A loop proline sits among the side chains of an antibody's third light-chain loop, at a site that also offers a second proline and several charged residues. The target is a bacterial cupin domain, and the binder is an antibody Fv. All structures and binding effects described here are computed, not measured in a laboratory.

Target sequence: MTVVRHADRRRTETPNAVMTTLASPTLGGSGHALWQVRMDPGAAGPEHRMTGEQLWTVVDGAATVEIEGDGPSELGPGDTVVLPAGRLRRIVADERAGLSALVTGPGDARAELSDGTDRGTPGWIA

Starting design: VH: QVQLVQSGAEVKKPGASVKVSCKAFGYTFTGYSIHWVRQAPGQGLEWVGWIDPESGDANYAQKFQGRVTMTRDTSISTAYMELSRLRSDDTAVYYCARKGSKGNALGIWGQGTMVTVSS VL: DIQMTQSPSSVSASVGDRVTIACRASESISIHLNWYQQRPGKAPQLLIYAADKLESGVPSRFSGSGSGTDFTLTINSLQPEDFATYYCQQNLEYPLTFGGGTKLEIK

Co-folded model of the target and the binder:
């Protein structure tokens, strides 16, 4: 059993979001990653695919999920979206409230941009 | 009335250090990262790095790693950038900037601080 | 690092003209492209964020377009205050990187 204490969480900031890793392969030795995402009002992540499934639960604010093969879906607090592996997606935070979400997926998942650029395993997942 | 106000111009010799301040007004200082961008005379814009005022964590462009230190004092809502081992090609205007309230672009800029490095 | 290339490096134009400025990223940056205006002796000012969204207070004669690697800033009906240097900048990933600038001069 491994406890990751609140004080030991890893914070990673990109221009588009702040991720706080709660557990991952390098934080607690888990094969699953678990992290918090905060996106400011109107922020948009890149269009990308992941090699693993992700679950996103909205904690606060709202988001639009745009995913290949489906129409866009609006999410609010308490909603959970299942993002299949391999499908191109983009997360757009609400223009007024932004987004706070809890996210999980495989700790070895890799990201790829829409043009095929391999981004490897994001630092907040690894 | 969101505003960033920087310290005055500095003249330094090669090998010295400079510390530029950036005081924030009109918003919760710890809620937004502070970025530093420089511009050599007649040249374009170059990102130096950023600091998270809440944690004090900073990240620097590789070019400045080992020579730049970004700090802050939350009690006076002020960020600092210190650049050491100055060279003549560090002569530039140094700006602090914060993202705007929408999107992730740098919407709020300080007035700039001219740092001149000459022998 | 993502390199940003602007063209042209300078352009001469008259009040009332329509001007376009191009910006190209070395790899896809989706819509994470911003445009700034810098008047001589002043700090940069944000014009456009997220490729095509106008910052508050920016006149509607400014517009942005593009996604992926190719982006354009358009200024319709130039005004005297528009003679400045314009920079594109990506914010998909750190380090943040700027284009080399386009100086817009009065003809």
């Amino acid at each position: 059993m491994t406890v990751v204490r609140h004080a030991d969480r890893r914070r990673t900031e990109t221009p588009n979001a702040v991720m706080t890793t709660l557990a991952s392969p390098t934080l607690g030795g888990s094969g699953h990653a678990l992290w918090q995402v905060r996106m400011d009002p109107g922020a948009a992540g890149p269009e990308h695919r992941m090699t693993g499934e992700q679950l996103w639960t909205v904690v606060d604010g709202a988001a639009t999920v745009e995913i290949e093969g489906d129409g866009p879906s609006e999410l609010g607090p308490g909603d959970t979206v299942v993002l299949p592996a391999g499908r191109l997606r983009r997360i757009v935070a609400d223009e007024r409230a932004g987004l706070s979400a809890l996210v999980t997926g495989p700790g070895d998942a890799r990201a790829e941009l829409s043009d095929g650029t391999d981004r490897g395993t994001p630092g907040w997942i690894a | 009335q969101v505003q960033l106000v920087q310290s005055g111009a500095e003249v330094k010799k090669p090998g010295a250090s400079v510390k530029v301040s950036c005081k924030a007004f009109g918003y919760t200082f710890t809620g937004y990262s502070i970025h530093w961008v420089r511009q050599a005379p007649g040249q374009g814009l170059e990102w130096v790095g950023w600091i998270d005022p809440e944690s004090g964590d900073a990240n620097y462009a590789q070019k400045f790693q080992g020579r730049v230190t970004m700090t802050r004092d939350t009690s006076i809502s002020t960020a600092y950038m210190e650049l050491s081992r100055l060279r003549s090609d560090d002569t530039a205007v140094y700006y602090c900037a914060r993202k705007g309230s929408k999107g992730n672009a740098l919407g709020i800029w300080g007035q700039g601080t001219m740092v001149t490095v000459s022998s | 690092d993502i390199q940003m290339t602007q063209s042209p490096s300078s352009v001469s134009a008259s009040v009332g003209d329509r001007v376009t400025i191009a910006c190209r990223a070395s790899e896809s940056i989706s819509i994470h492209l911003n445009w700034y205006q810098q008047r001589p002796g002043k700090a940069p000012q944000l014009l456009i964020y997220a490729a095509d969204k106008l910052e508050s207070g920016v006149p509607s004669r400014f517009s942005g377009s593009g996604s992926g690697t190719d982006f354009t800033l358009t200024i319709n009906s130039l005004q005297p205050e528009d003679f400045a240097t314009y920079y594109c900048q990506q914010n998909l990933e750190y380090p943040l990187t700027f284009g080399g600038g386009t100086k817009l001069e009065i003809k």

Numbering is sequential along each chain, not an antibody scheme. Binder residues are labelled VH or VL; all others are the target's.

That first proline, P15, lies against VL N91, VL Y94 and VL L96, while P46 meets VL H32 and VL L92. Salt bridges link VH D52 to R11, and VL E27 and VL E93 to R119. Each candidate adds a mutation to the baseline, the best design so far.

After L to F at VL position 92, in CDR-L3, the binder is predicted to bind as before. Leucine rests on P46, and phenylalanine keeps that contact while reaching L113 and R119. The wider reach brings no clear benefit, so leucine stays.

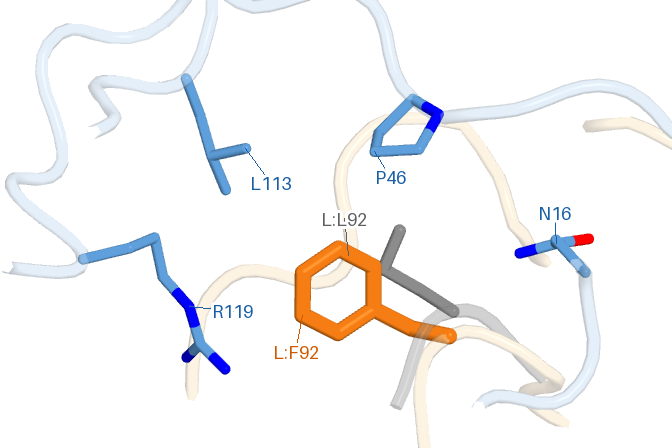
VL L92F beside target N16, P46, L113 and R119, with the old side chain gray, the new one orange and target residues blue. Dashes in these pictures mark polar contacts in a single prediction; the description keeps to bonds found in a majority of the models.

With Y to L at VL position 94, predicted association is strongly disfavored relative to the baseline. This CDR-L3 tyrosine spans E13, T14 and P15; with leucine, the binder cannot be placed reliably. The broad ring may supply a surface that leucine cannot, and it is kept.

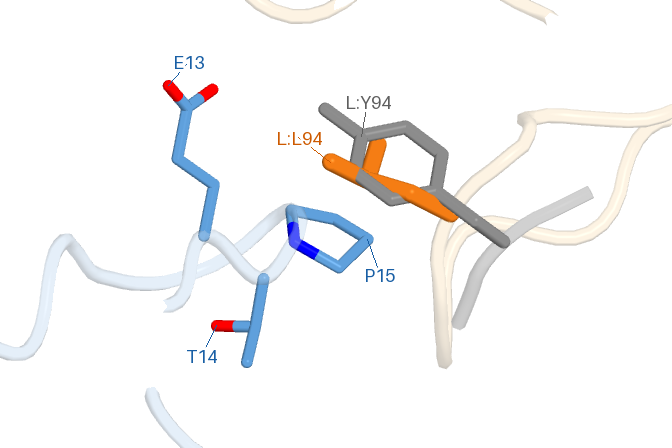
VL Y94L beside target E13, T14 and P15.

L to V at VL position 92 is predicted to be a large impairment. Leucine's contact with P46 gives way to an uncertain binding arrangement. Valine is also nonpolar, but perhaps too short to reach the proline. The baseline stands.

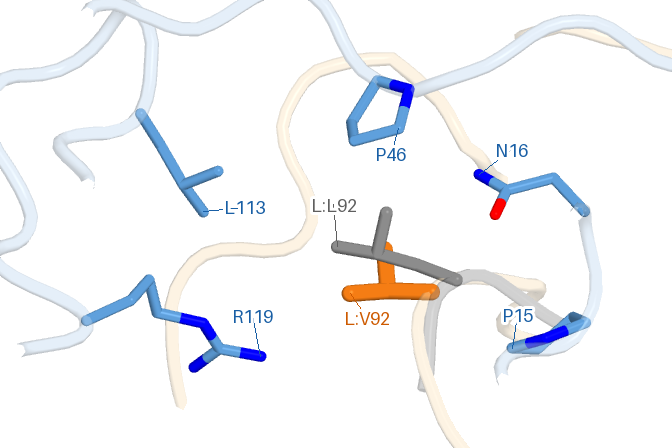
VL L92V beside target P15, N16, P46, L113 and R119.

After L to N at VL position 92, the binder is expected to bind much more loosely. No dependable model of the complex emerges. Asparagine is close to leucine in size, so its polar amide is presumably a poor partner for the hydrocarbon ring of P46. It is dropped.

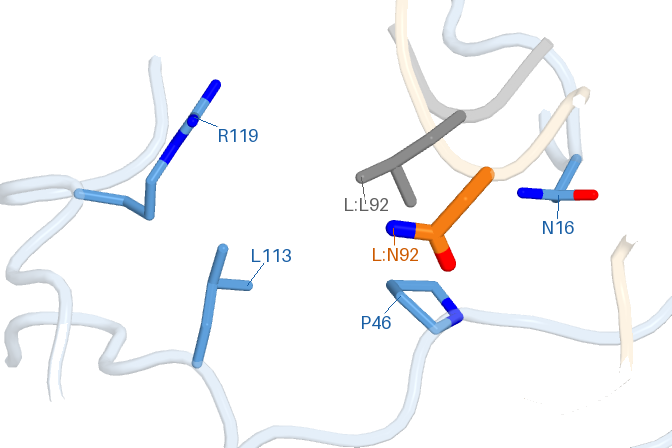
VL L92N beside target N16, P46, L113 and R119.

With S to E at VH position 101, in CDR-H3, predicted association is on par with the baseline. Serine grazes P41, whereas glutamate grazes G42 and E95. Neither engages firmly, which may explain the indifference, and serine remains.

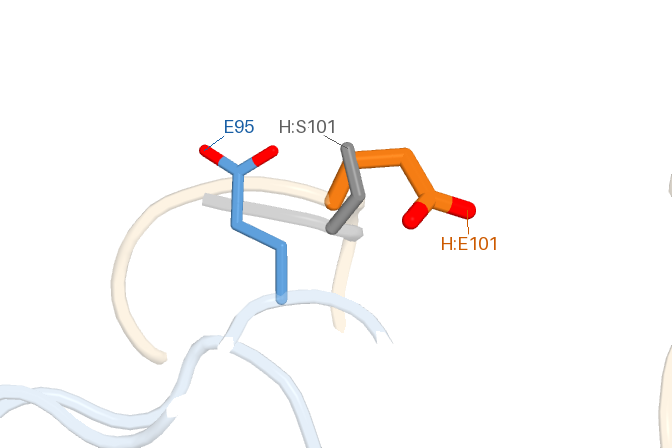
VH S101E near target E95, with the old binder superimposed on the new pose.

I to Y at VL position 31, in CDR-L1, is a predicted wash. Isoleucine only brushes R90. Tyrosine lies against it and hydrogen-bonds to both R90 and the G45 backbone. Elsewhere, VH N59 gains a hydrogen bond to E13, and VH K99 to the P15 backbone. These gains leave the flat outcome unexplained, and the mutation is not kept.

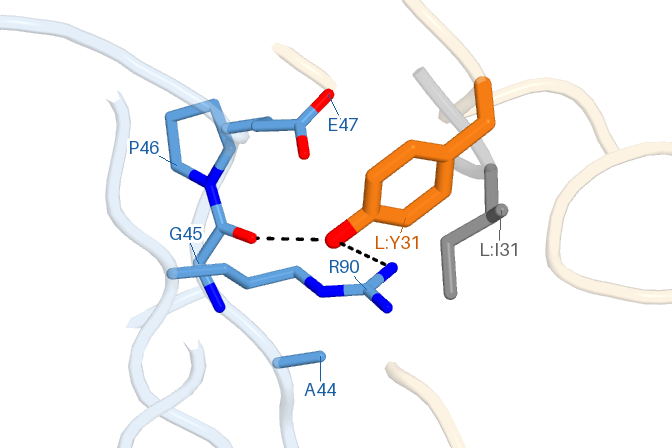
VL I31Y beside target A44, G45, P46, E47 and R90.

After S to I at VH position 33, in CDR-H1, the binder is predicted to bind more loosely. Serine has no consistent target contact, yet isoleucine leaves the binder's placement uncertain. Its bulk might crowd neighbouring loops, though the contacts cannot establish this. Serine stays.

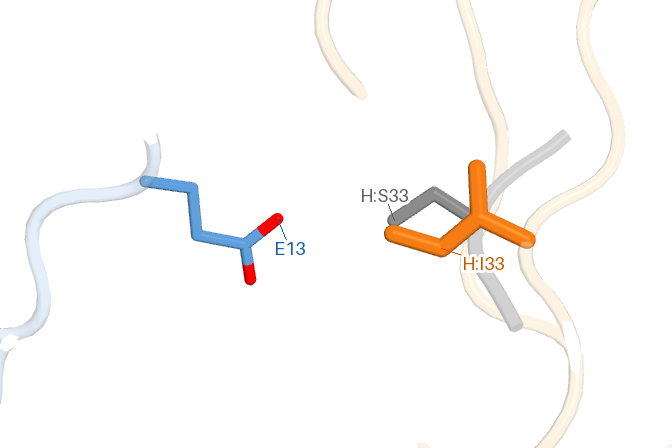
VH S33I near target E13.

With N to Q at VL position 91, in CDR-L3, predicted association matches the baseline. Both amide side chains rest against P15, so the extra length seems tolerated without being useful. The baseline is unchanged.

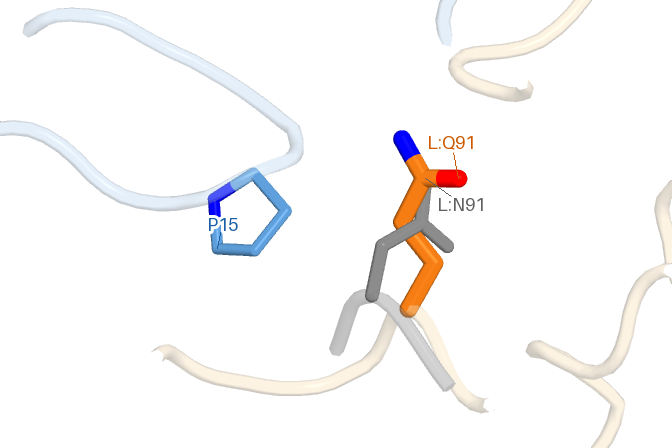
VL N91Q beside target P15.

S to D at VL position 30, in CDR-L1, is predicted to be a large improvement. Serine has no stable partner on the target. Aspartate forms a salt bridge with R90, hydrogen-bonds to the E47 backbone and lies against P46. VL I31 also settles onto R90, while VH N104 loses its hydrogen bond and packing with N16. The new interactions apparently outweigh both that loss and the nearby negative charge of E47. This candidate becomes the baseline.

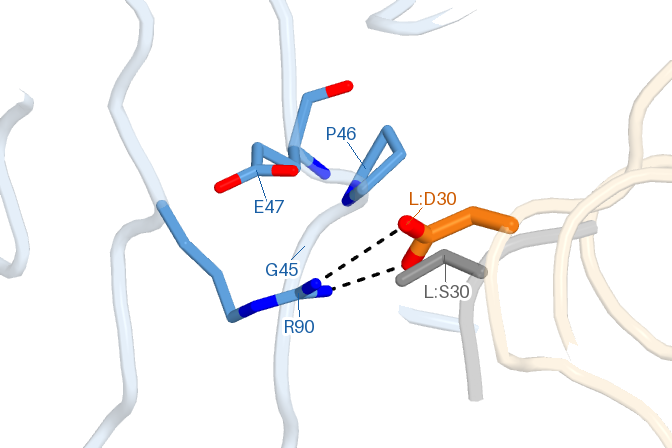
VL S30D beside target G45, P46, E47 and R90.

After D to E at VH position 57, in CDR-H2, the binder is expected to bind as before. Aspartate makes no lasting contact, and the longer glutamate only skims R11, without a salt bridge. VH N104 regains its hydrogen bond to N16, to no evident advantage. Aspartate is retained.

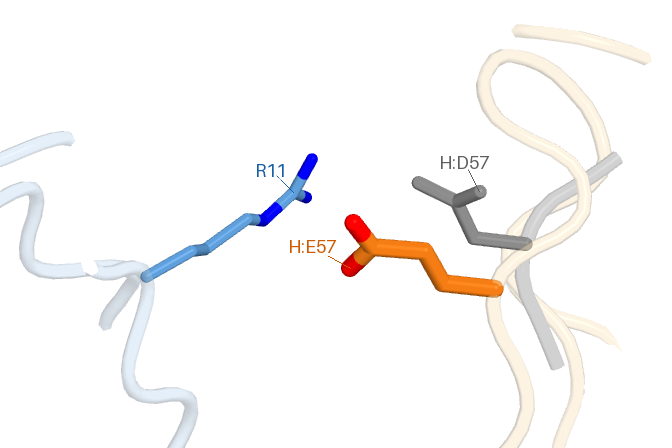
VH D57E near target R11.

With Y to V at VL position 94, predicted association is strongly disfavored relative to the baseline. Tyrosine's coverage of E13, T14 and P15 shrinks to a glancing contact with P15. VH W50 picks up T14 and P15, but VL D30 loses its contact with P46, and VL H32 its hydrogen bond to the A44 backbone. Like leucine, valine seems unable to replace the aromatic ring, so tyrosine stays.

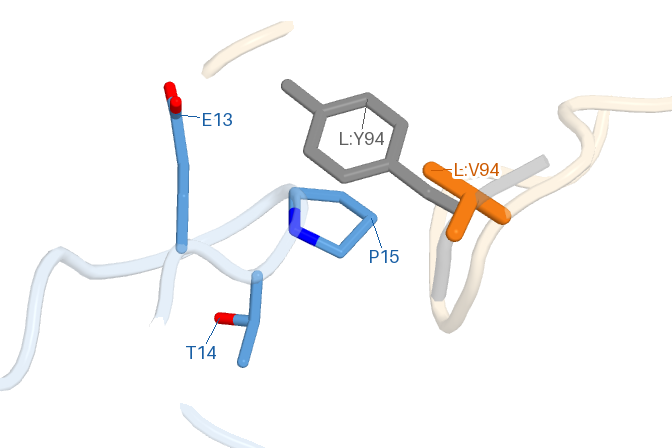
VL Y94V beside target E13, T14 and P15.

N to Q at VH position 59, in CDR-H2, is a predicted wash. Asparagine's faint contact with E13 disappears with glutamine, suggesting that it contributes little. The mutation is set aside.

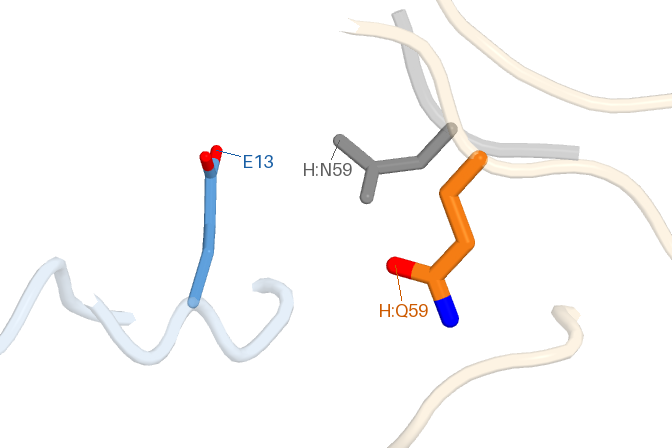
VH N59Q near target E13.

After S to T at VL position 28, in CDR-L1, the binder is predicted to bind about as well as before. Serine brushes L113, D115 and T117, while threonine, with its added methyl group, sits more snugly against L113 and D115. That may be too little surface to matter, and serine remains.

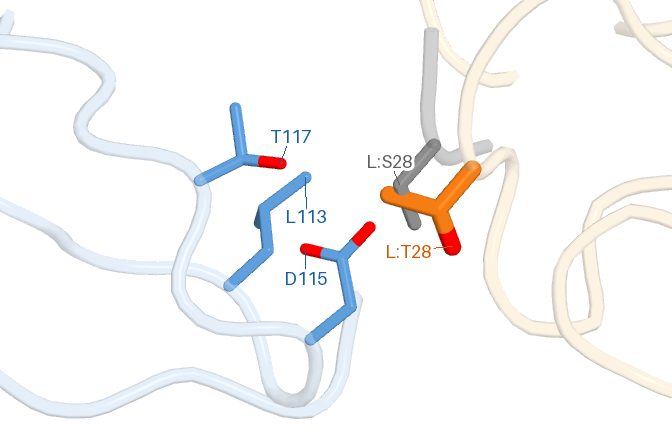
VL S28T beside target L113, D115 and T117.

With E to V at VL position 93, in CDR-L3, predicted association is level with the baseline. The salt bridge to R119 gives way to light contact with P15 and R119. The bridge may be dispensable because VL E27 also pairs with that arginine. Glutamate is kept.

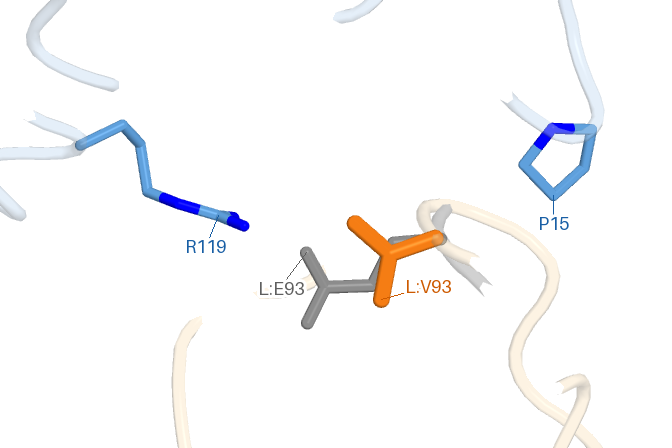
VL E93V beside target P15 and R119.

H to N at VL position 32, in CDR-L1, is expected to be a large impairment. Histidine lies against P46 and hydrogen-bonds to the A44 backbone; asparagine merely grazes P46. VL D30 loses its hold on P46 and the E47 backbone, and VH N104 its hydrogen bond to the P15 backbone. New contacts, VH D52 with R38, VH D57 with R11 and VH N59 with E13, apparently fail to compensate. The histidine ring plausibly seats this loop, and it stays.

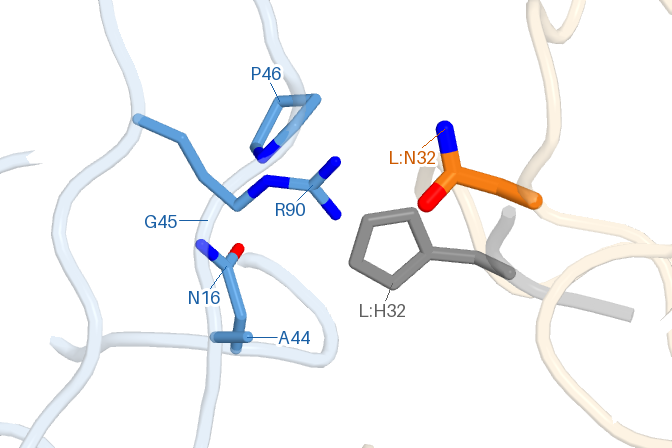
VL H32N beside target N16, A44, G45, P46 and R90.

After L to F at VL position 92, now alongside VL D30, the binder is predicted to bind tighter. Phenylalanine preserves leucine's contact with P46 and adds the nonpolar L113, while VL D30 no longer sits close to the charge of E47. The same mutation is a predicted wash alongside VL S30, so its benefit seems to depend on the aspartate, perhaps by easing that repulsion. It is carried forward.

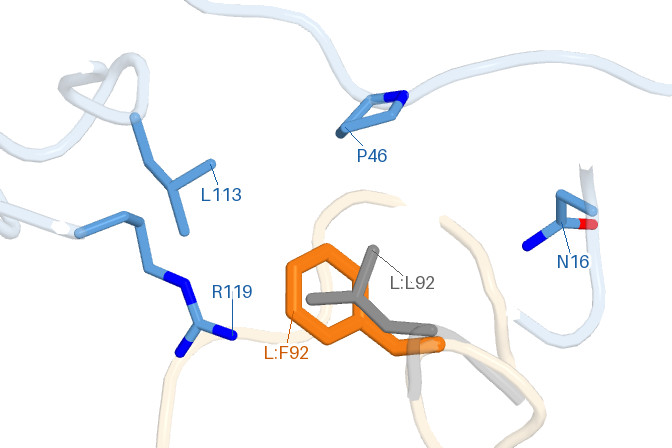
VL L92F beside target N16, P46, L113 and R119.

The best design overall combines VL S30D and VL L92F. It is predicted to bind far better than the starting design, and its interface is modelled with confidence.

Final design: VH: QVQLVQSGAEVKKPGASVKVSCKAFGYTFTGYSIHWVRQAPGQGLEWVGWIDPESGDANYAQKFQGRVTMTRDTSISTAYMELSRLRSDDTAVYYCARKGSKGNALGIWGQGTMVTVSS VL: DIQMTQSPSSVSASVGDRVTIACRASESIDIHLNWYQQRPGKAPQLLIYAADKLESGVPSRFSGSGSGTDFTLTINSLQPEDFATYYCQQNFEYPLTFGGGTKLEIK

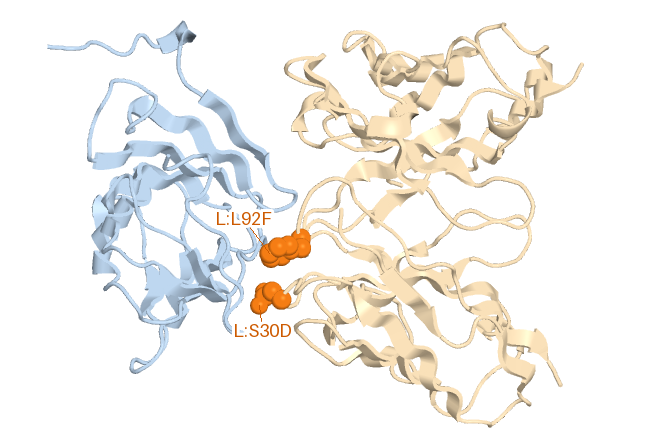
The final complex, with the target pale blue, the binder pale orange and the mutated side chains, VL D30 and VL F92, as orange spheres.

For this target, the predictions favor rings against the prolines and an acid beside R90. That means tyrosine at VL 94 over T14 and P15, histidine at VL 32 against P46 and the A44 backbone, and aspartate at VL 30. VL 92 suits a large nonpolar side chain, preferably phenylalanine once that aspartate is present. VH W50 against E13 and the salt bridges from VH D52 to R11, VH K99 to D40 and VH K102 to E95 also feature in the modelled interface, although no mutation tests them.

The predictions argue against smaller aliphatic residues at VL 94, short or polar ones at VL 92, asparagine at VL 32 and isoleucine at VH 33. The substitutions tried at VL 28, 31, 91 and 93 and at VH 57, 59 and 101 are tolerated but bring no expected gain, even where they add contacts.